# Interface substitutions in a minibinder against Burkholderia shikimate kinase

Target, shikimate kinase from Burkholderia: MTAARHPRIALIGMPGAGKTTIGAALAAALDRPFADSDREMEQRFGAPLAMLFPLPTFRAREAGVIDALSQRDTLILATGGGAVLRDDTRARLKARCHVIYLVSDIDALYRRTGRDPARPLLDVPDPRAMLAELQRTRDPLYRACAHCLLDTRDASIDEIVAAALAESASASA

Starting binder: MSLKKLLDYVIFYAKKIVKSKKKLREEGGAMSPEDREFMRELIAVYIKMYKKFLKKYLEKAAE

Backbone model:
Amino acid sequence: MTAARHPRIALIGMPGAGKTTIGAALAAALDRPFADSDREMEQRFGAPLAMLFPLPTFRAREAGVIDALSQRDTLILATGGGAVLRDDTRARLKARCHVIYLVSDIDALYRRTGRDPARPLLDVPDPRAMLAELQRTRDPLYRACAHCLLDTRDASIDEIVAAALAESASASA
Amino acid sequence: MSLKKLLDYVIFYAKKIVKSKKKLREEGGAMSPEDREFMRELIAVYIKMYKKFLKKYLEKAAE
């Protein structure tokens, strides 16, 4: 008898990749707790993410939040899009979780995020160009951190959740 | 910006300063030193914004 499914599943990917929506649905399907590192940051410090993000030590505090969350017994964890920028956060996620990278294209990402003023990195004159630059620079980091890539292009949320369930069923602790 | 809008911002940031200082005072013992310093960074930004809008308010009120 084996428990094939890893107790902690982490979702990584660009802003707008659906980490929170897919993560919440996956958590419901698996009857596991769901946490989002951005919401945890806001709750811990009592301020909206837009106020926290420009602070000099934001990434270090984010890393501490993810360090604590990734040590829970069971969890579905949605991470902020820039969490992988720190080497220690990538190493902890990879060591402690089954990490799923939600791959999407720029057009889909822009449709989901391009008019959302609450996303600090996209409060710029050309949000689509910013998304493209972020994806180019971050994609190698997501791939290095991930155990599994799920292509979300042309897929419904239900299809992506089903794929995540199937993929995580083969993952080992 | 109207005098009323400037006052709204002054009050908004004053409330943020009070709330954040209260959180640090009441919950800071459970925070790491690094988390406490992050809270101080946040409070410093709120104070800076409060002072900025207060100065603009007083200047416009004197016109």

The structures and binding effects described here, however plausible, are computed predictions and have not been measured.

## Binder helix 2 and the target surface from M41 to R61

The first candidate carries V45I in binder helix 2, where valine only grazes target M51 and L55. In the presence of V45I, predicted binding is diminished, so the starting design remains the template, the best design so far and the basis for each new candidate. No bound arrangement is reliably predicted. Isoleucine keeps valine's branch next to the backbone, and its added carbon may be poorly placed for this surface.

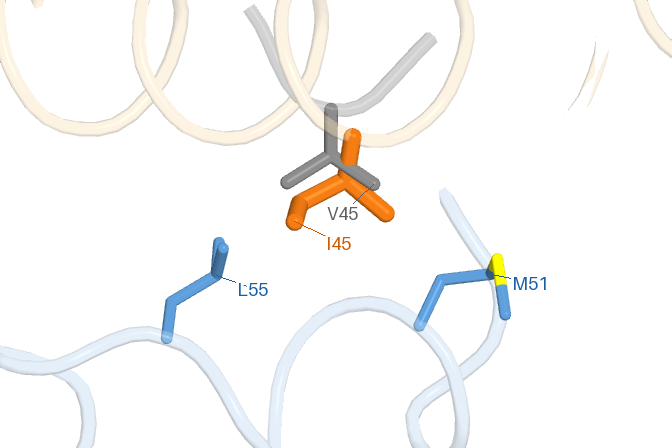
V45I beside target M51 and L55, with the old side chain in gray, the new one in orange and target residues in blue. The close-ups each come from a single predicted structure, whose polar contacts are dashed; a bond that most other predictions lack is treated as absent in the text.

The next candidate combines D35V and F38P in helix 2. Binder D35 forms salt bridges with target R44 and R61 and rests against target F45, while binder F38 nestles among target M41, F45, L52, L55, T57, F58 and R61. Introducing the pair sharply decreases predicted affinity, and neither is kept. The complex cannot be modelled with confidence. Loss of the charge, loss of the ring and distortion of the helix by proline could each contribute.

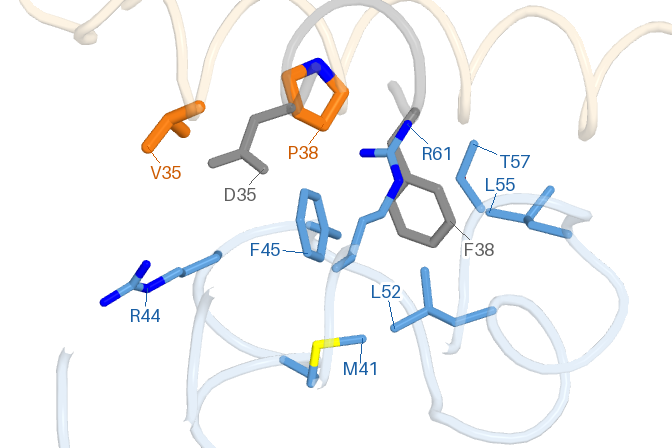
D35V and F38P among target M41, R44, F45, L52, L55 and R61.

L42K replaces a helix 2 leucine that lies against target A47, L52 and L55. With L42K, the binder is expected to hold the target far less firmly, and leucine stays. The candidate has no dependable placement, plausibly because burying a charged amine among these nonpolar side chains is costly.

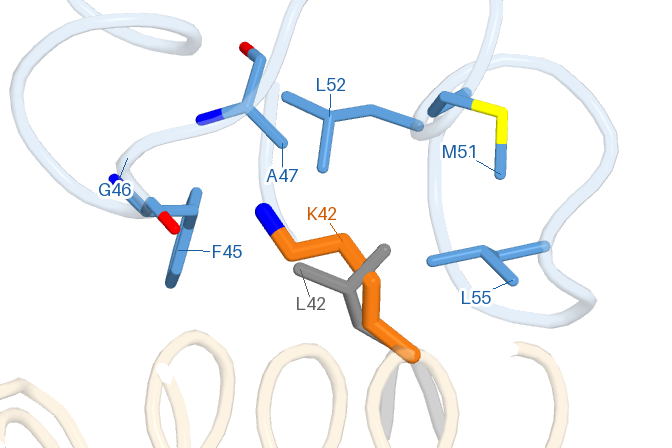
L42K, overlaid on the template's pose, near target A47, M51, L52 and L55.

F38I alters only the binder phenylalanine seated between target F45, L52, L55 and their neighbours. In its presence, computed binding is greatly diminished, and the template is unchanged. No convincing complex emerges. Isoleucine is also hydrophobic, which suggests that the site depends on the reach or flat shape of the ring.

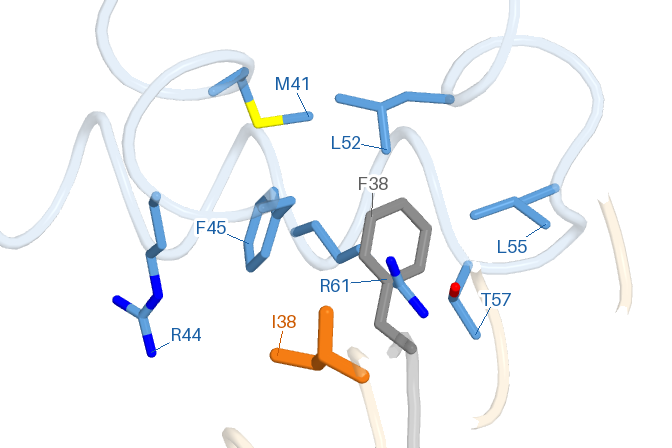
F38I surrounded by target M41, F45, L52, L55, T57 and R61.

L42T puts a small polar residue where the binder's leucine meets target A47, L52 and L55. Introducing it lowers predicted affinity by a wide margin, so it is set aside. Its contacts are uncertain, but threonine probably falls short of the nonpolar patch, and it is also less favorable than leucine in a helix.

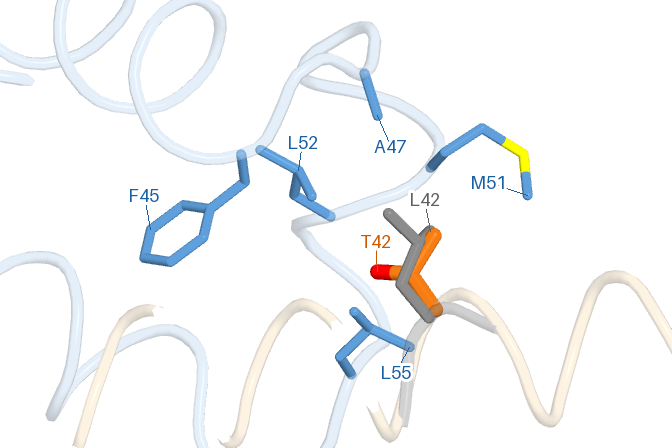
L42T, superimposed on the template's pose, with target A47, M51, L52 and L55.

F38V places valine at the binder position whose ring spans the target surface from M41 to R61. With F38V, the modelled hold on the target is much weaker, and phenylalanine is retained. The binding geometry is unresolved. Like isoleucine, valine would presumably leave much of the ring's space unfilled.

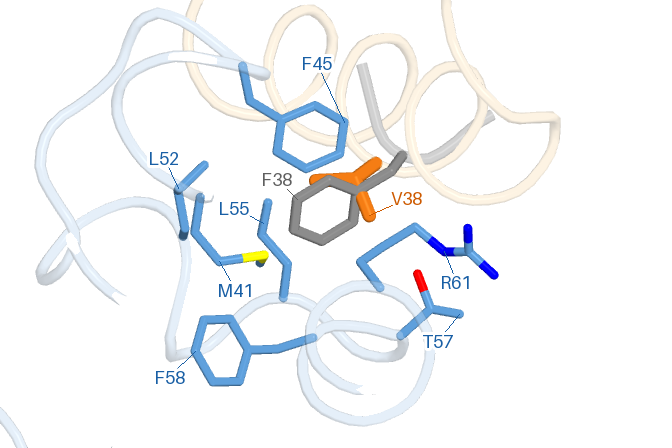
F38V, laid onto the template's pose, among target M41, F45, L52, L55, F58 and R61.

D35E and F38H together lengthen the binder acid paired with target R44 and R61 and exchange the ring that contacts target F45, L52 and L55. In their presence, predicted binding falls steeply, and the template stands. No reliable interface is obtained, although an acid and an aromatic ring both remain. Histidine may be too small and polar, or glutamate may misplace the charge; this candidate cannot distinguish the two.

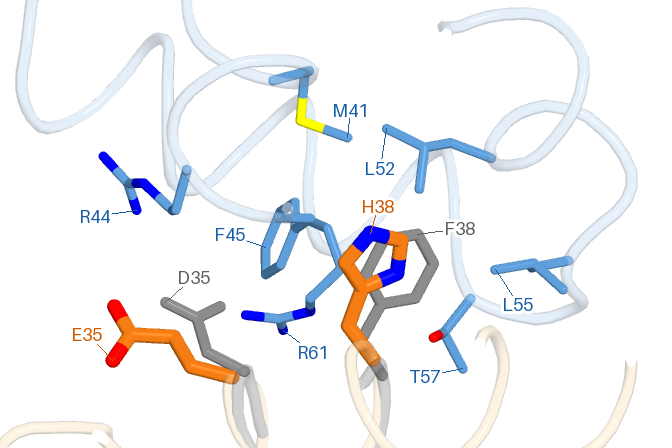
D35E and F38H, overlaid on the template's pose, with target R44, F45, L52, L55 and R61.

## The flanks near target G46, R61 and M51

K23N and E34I involve both binder helices. K23 in helix 1 leans on target F45 and G46, and E34 in helix 2 lies against target R61. Introducing both greatly reduces computed affinity, and neither is carried forward. The binder cannot be placed with certainty. These long, charged side chains may supply useful edge contacts or stabilize their helices, but their separate roles are unknown.

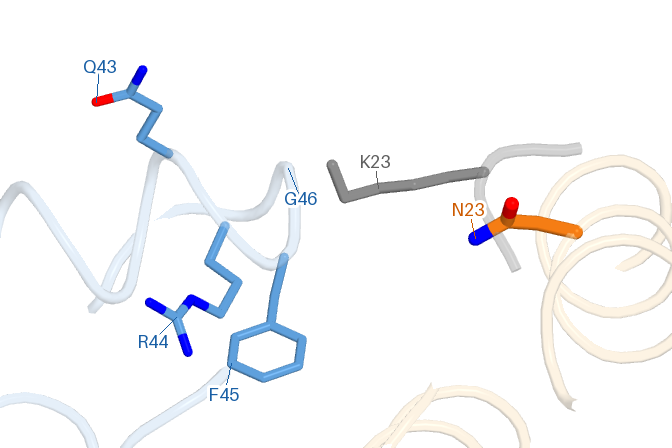
K23N beside target Q43, R44, F45 and G46.

V45F installs an aromatic ring in place of the helix 2 valine that scarcely reaches target M51 and L55. With V45F, the binder is predicted to hold the target far more firmly, and this candidate becomes the template. The new phenylalanine packs against both residues. Elsewhere, binder F12 gains contact with target M51, and binder E41 now lies against target T57 and hydrogen-bonds to its backbone. The ring probably bridges a gap that valine and isoleucine cannot, helping nearby side chains to settle.

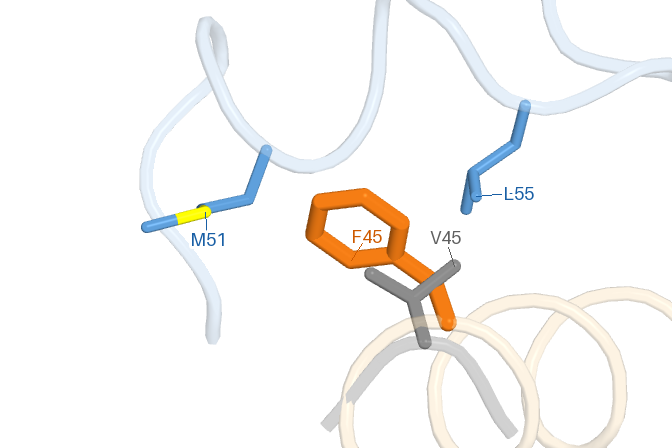
V45F next to target M51 and L55.

## Polar and nonpolar contacts along helix 2

E41I and Y46R are made together. Binder E41 contacts target loop residues L55, P56 and T57, with hydrogen bonds to the side chain and backbone of T57, and binder Y46 touches target M51. In the presence of the pair, modelled binding is strongly diminished, so the V45F template is kept. There is no trustworthy model of the complex. Isoleucine cannot form glutamate's hydrogen bonds, and arginine brings charge beside a methionine; either could be responsible.

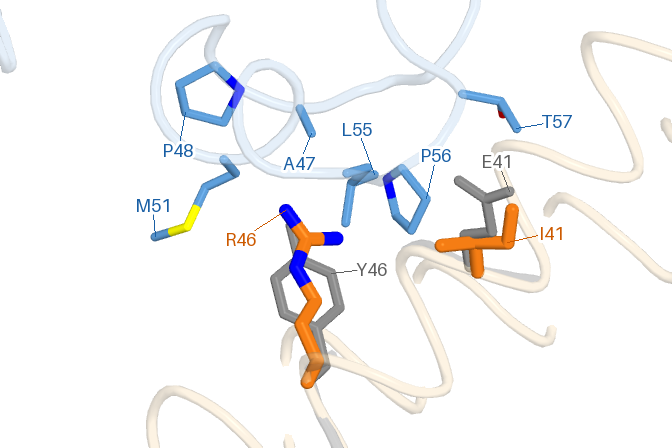
E41I and Y46R, superimposed on the template's pose, near target M51, L55, P56 and T57.

L42Q exchanges the binder leucine facing target A47, L52 and L55 for a neutral amide. Introducing it causes a large drop in predicted affinity, and it is not adopted. The bound arrangement is again uncertain. Glutamine has sufficient length and suits a helix, so its polarity is a likely difficulty, consistent with lysine and threonine here.

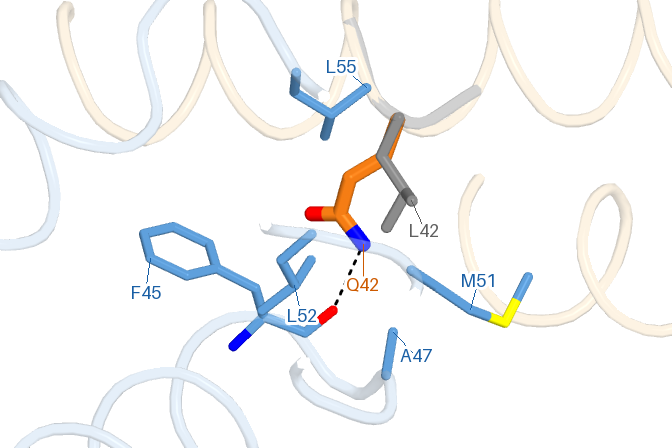
L42Q facing target F45, A47, M51, L52 and L55.

D35S removes the binder carboxylate that links target R44 and R61 beside target F45. With this single substitution, the expected hold is far weaker, and aspartate remains. No well-defined complex is predicted. Serine is small and polar but uncharged, which points to the salt bridges as the important contribution of D35.

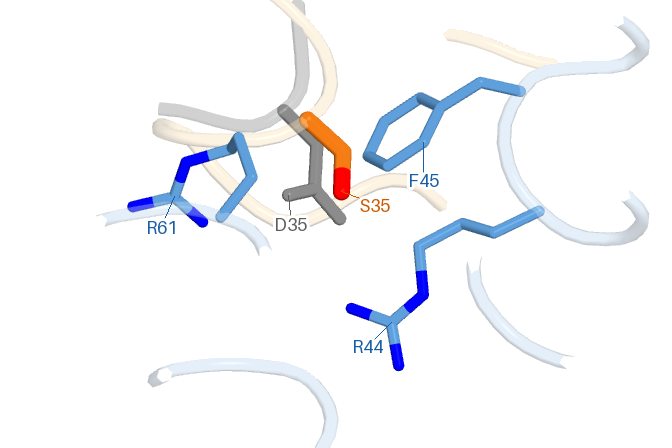
D35S, laid onto the template's pose, with target R44, F45 and R61.

F38V and E41D shrink both the binder ring among target F45, L52 and L55 and the binder acid bonded to target T57. In their presence, predicted binding is much reduced, and both are discarded. New contacts cannot be assigned. F38V alone is very unfavorable in the starting design and could account for the loss, leaving the effect of the shorter acid open.

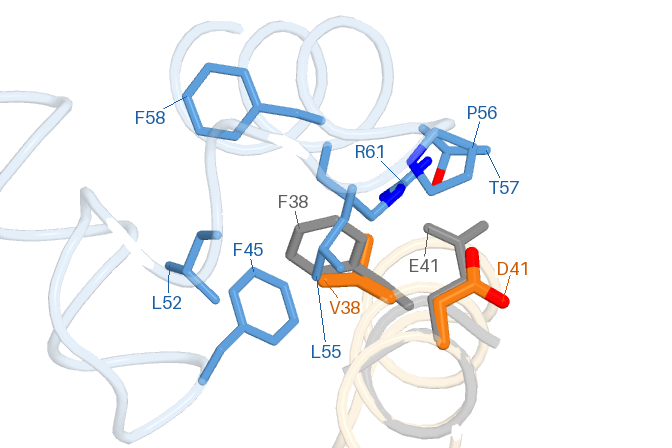
F38V and E41D, overlaid on the template's pose, near target F45, L52, L55, P56 and T57.

F38Y adds a hydroxyl to the same binder ring, whose target neighbours include M41, F45, L52 and F58. Introducing it sharply decreases computed affinity, and the template keeps phenylalanine. The candidate lacks a credible docked position. The site may have no room for the hydroxyl, or may bury it without a hydrogen-bonding partner.

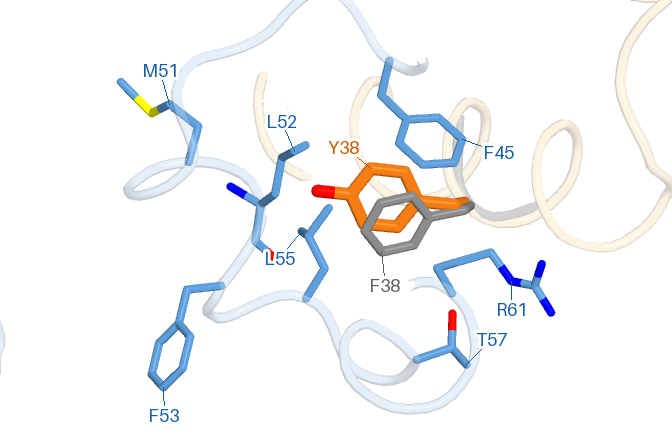
F38Y, superimposed on the template's pose, among target F45, L52, F53, L55, T57 and R61.

D35F puts a large nonpolar ring where the binder's aspartate contacts target R44, F45 and R61. With D35F, the binder is predicted to grip the target far less firmly, and the substitution is dropped. No interface can be described confidently. Any packing the ring offers apparently fails to replace the charge pairing, in agreement with D35S.

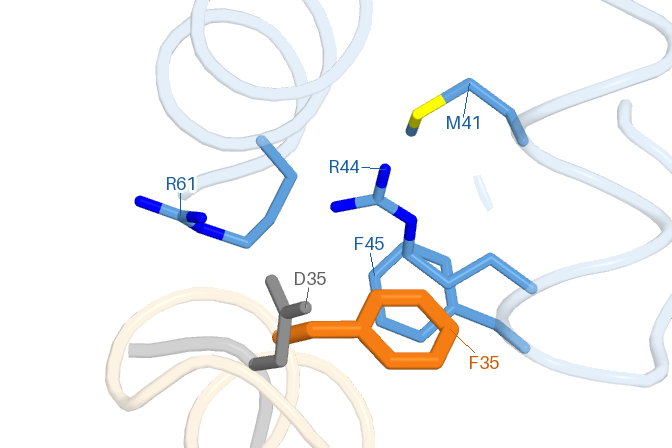
D35F, laid onto the template's pose, beside target M41, R44, F45 and R61.

## Both helices against the target segment from F45 to M51

Y13L changes a helix 1 tyrosine that only brushes target M51. In the presence of Y13L, predicted binding is enhanced, and it joins V45F in the template. The leucine makes no consistent contact with the target, so the contacts do not explain the gain.

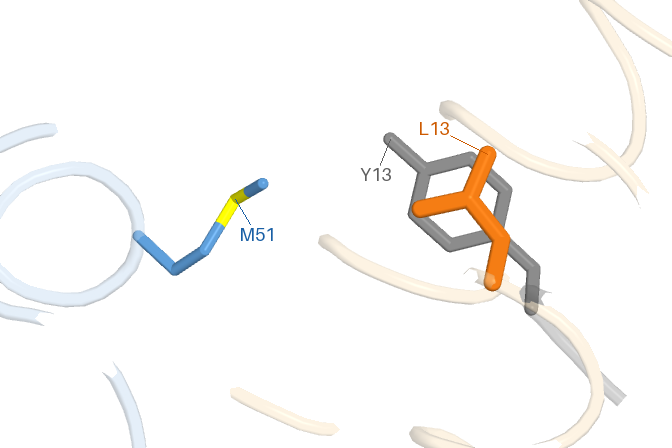
Y13L near target M51.

K16M and Y46S are combined next. Binder K16 in helix 1 lightly touches target loop residues G46 and P48, while binder Y46 in helix 2 rests on target M51. Introducing both increases predicted affinity, and both enter the template. Binder M16 packs against target A47, whereas S46 hardly reaches target M51. Binder F12 also gains contact with target P48, and binder L13 with target M51. Methionine may suit the nonpolar loop better than lysine, and serine may leave room for helix 1 to approach, but neither is tested alone.

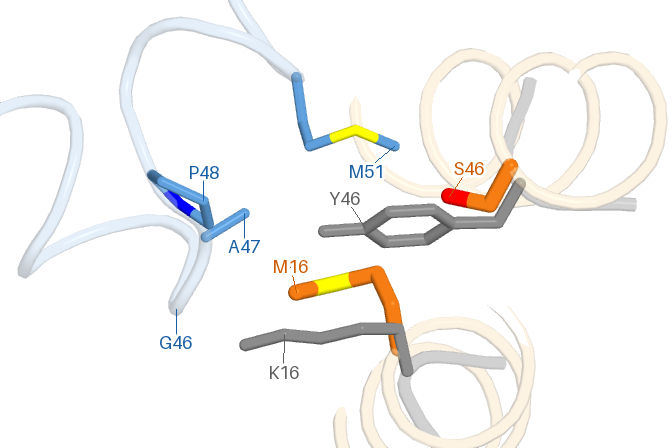
K16M and Y46S with target G46, A47, P48 and M51.

M16W and L42V enlarge the binder residue on target A47 and shorten the one now touching target A47, M51, L52 and L55. With both, the computed hold is far weaker, and the template is unchanged. Binder W16 covers target G46, A47 and P48, but V42 retains only target L52 and L55. Binder K23 gains a hydrogen bond to the target Q43 backbone and contact with target R44, and binder S46 meets target M51. Meanwhile, binder F12, E34 and F38 lose contact with target M51, R61 and M41, respectively. The added edge contacts seem not to offset poorer central packing, which either substitution could cause.

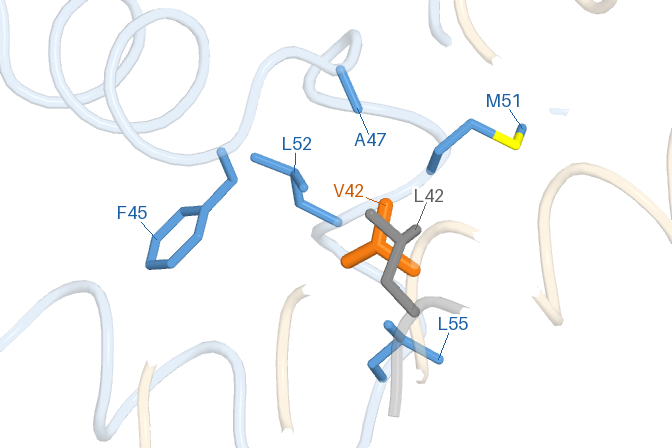
L42V beside target F45, A47, M51, L52 and L55.

M39L replaces a helix 2 methionine lying against target F45. In its presence, predicted binding is essentially unaffected, and the template keeps methionine. Leucine only skims target F45, while binder M31 gains contact with that ring, possibly compensating for the loss.

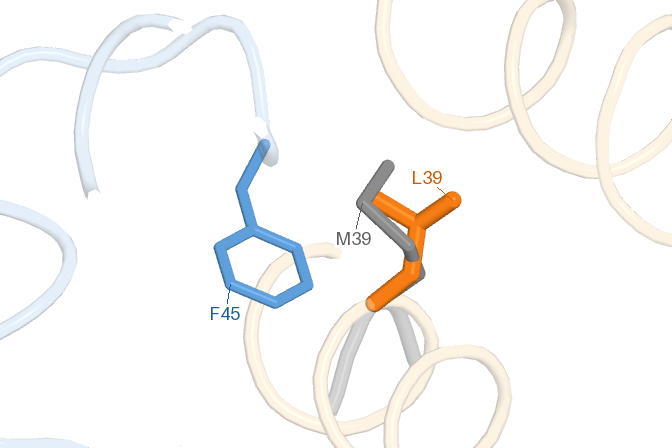
M39L next to target F45.

## The interface as a whole

The best design overall carries Y13L, K16M, V45F and Y46S, and is predicted to bind far better than the starting design, with a confidently modelled interface.

Final binder: MSLKKLLDYVIFLAKMIVKSKKKLREEGGAMSPEDREFMRELIAFSIKMYKKFLKKYLEKAAE

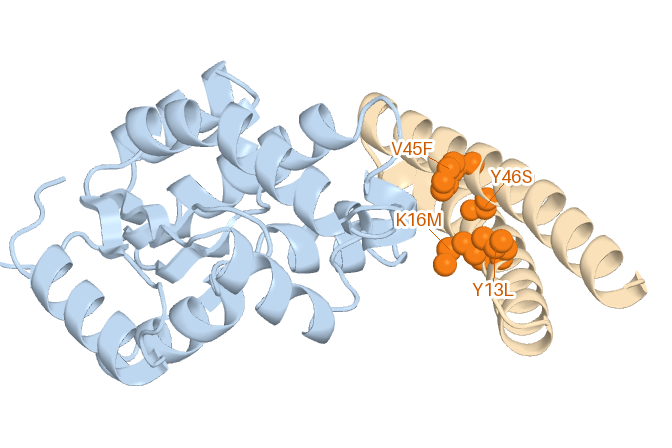
The final complex, with the target in pale blue, the binder in pale orange and side chains that differ from the start as orange spheres.

The predictions favor a hydrophobic stripe along binder helix 2, formed by F38, L42 and F45. Position 38 calls for phenylalanine among target M41, F45, L52, L55 and F58, since isoleucine, valine and even tyrosine fare far worse. Position 42 prefers leucine, against target A47, M51, L52 and L55, to lysine, threonine or glutamine. At position 45, phenylalanine reaches target M51, P54 and L55 and outperforms valine and isoleucine.

Acids border this stripe. The models favor aspartate at binder position 35, paired with target R44 and R61, over serine or phenylalanine. Binder E41 hydrogen-bonds to target T57 and is reasonably kept, as are K23 and E34, although these three are changed only in paired substitutions. On helix 1, nonpolar F12, L13 and M16 cover target A47, P48 and M51, and this arrangement accommodates a small serine at binder position 46.

For predicted binding, the changes to avoid are reshaping the ring at binder position 38, adding polarity at 42, removing the charge at 35 and trading central packing for extra contacts at the edge.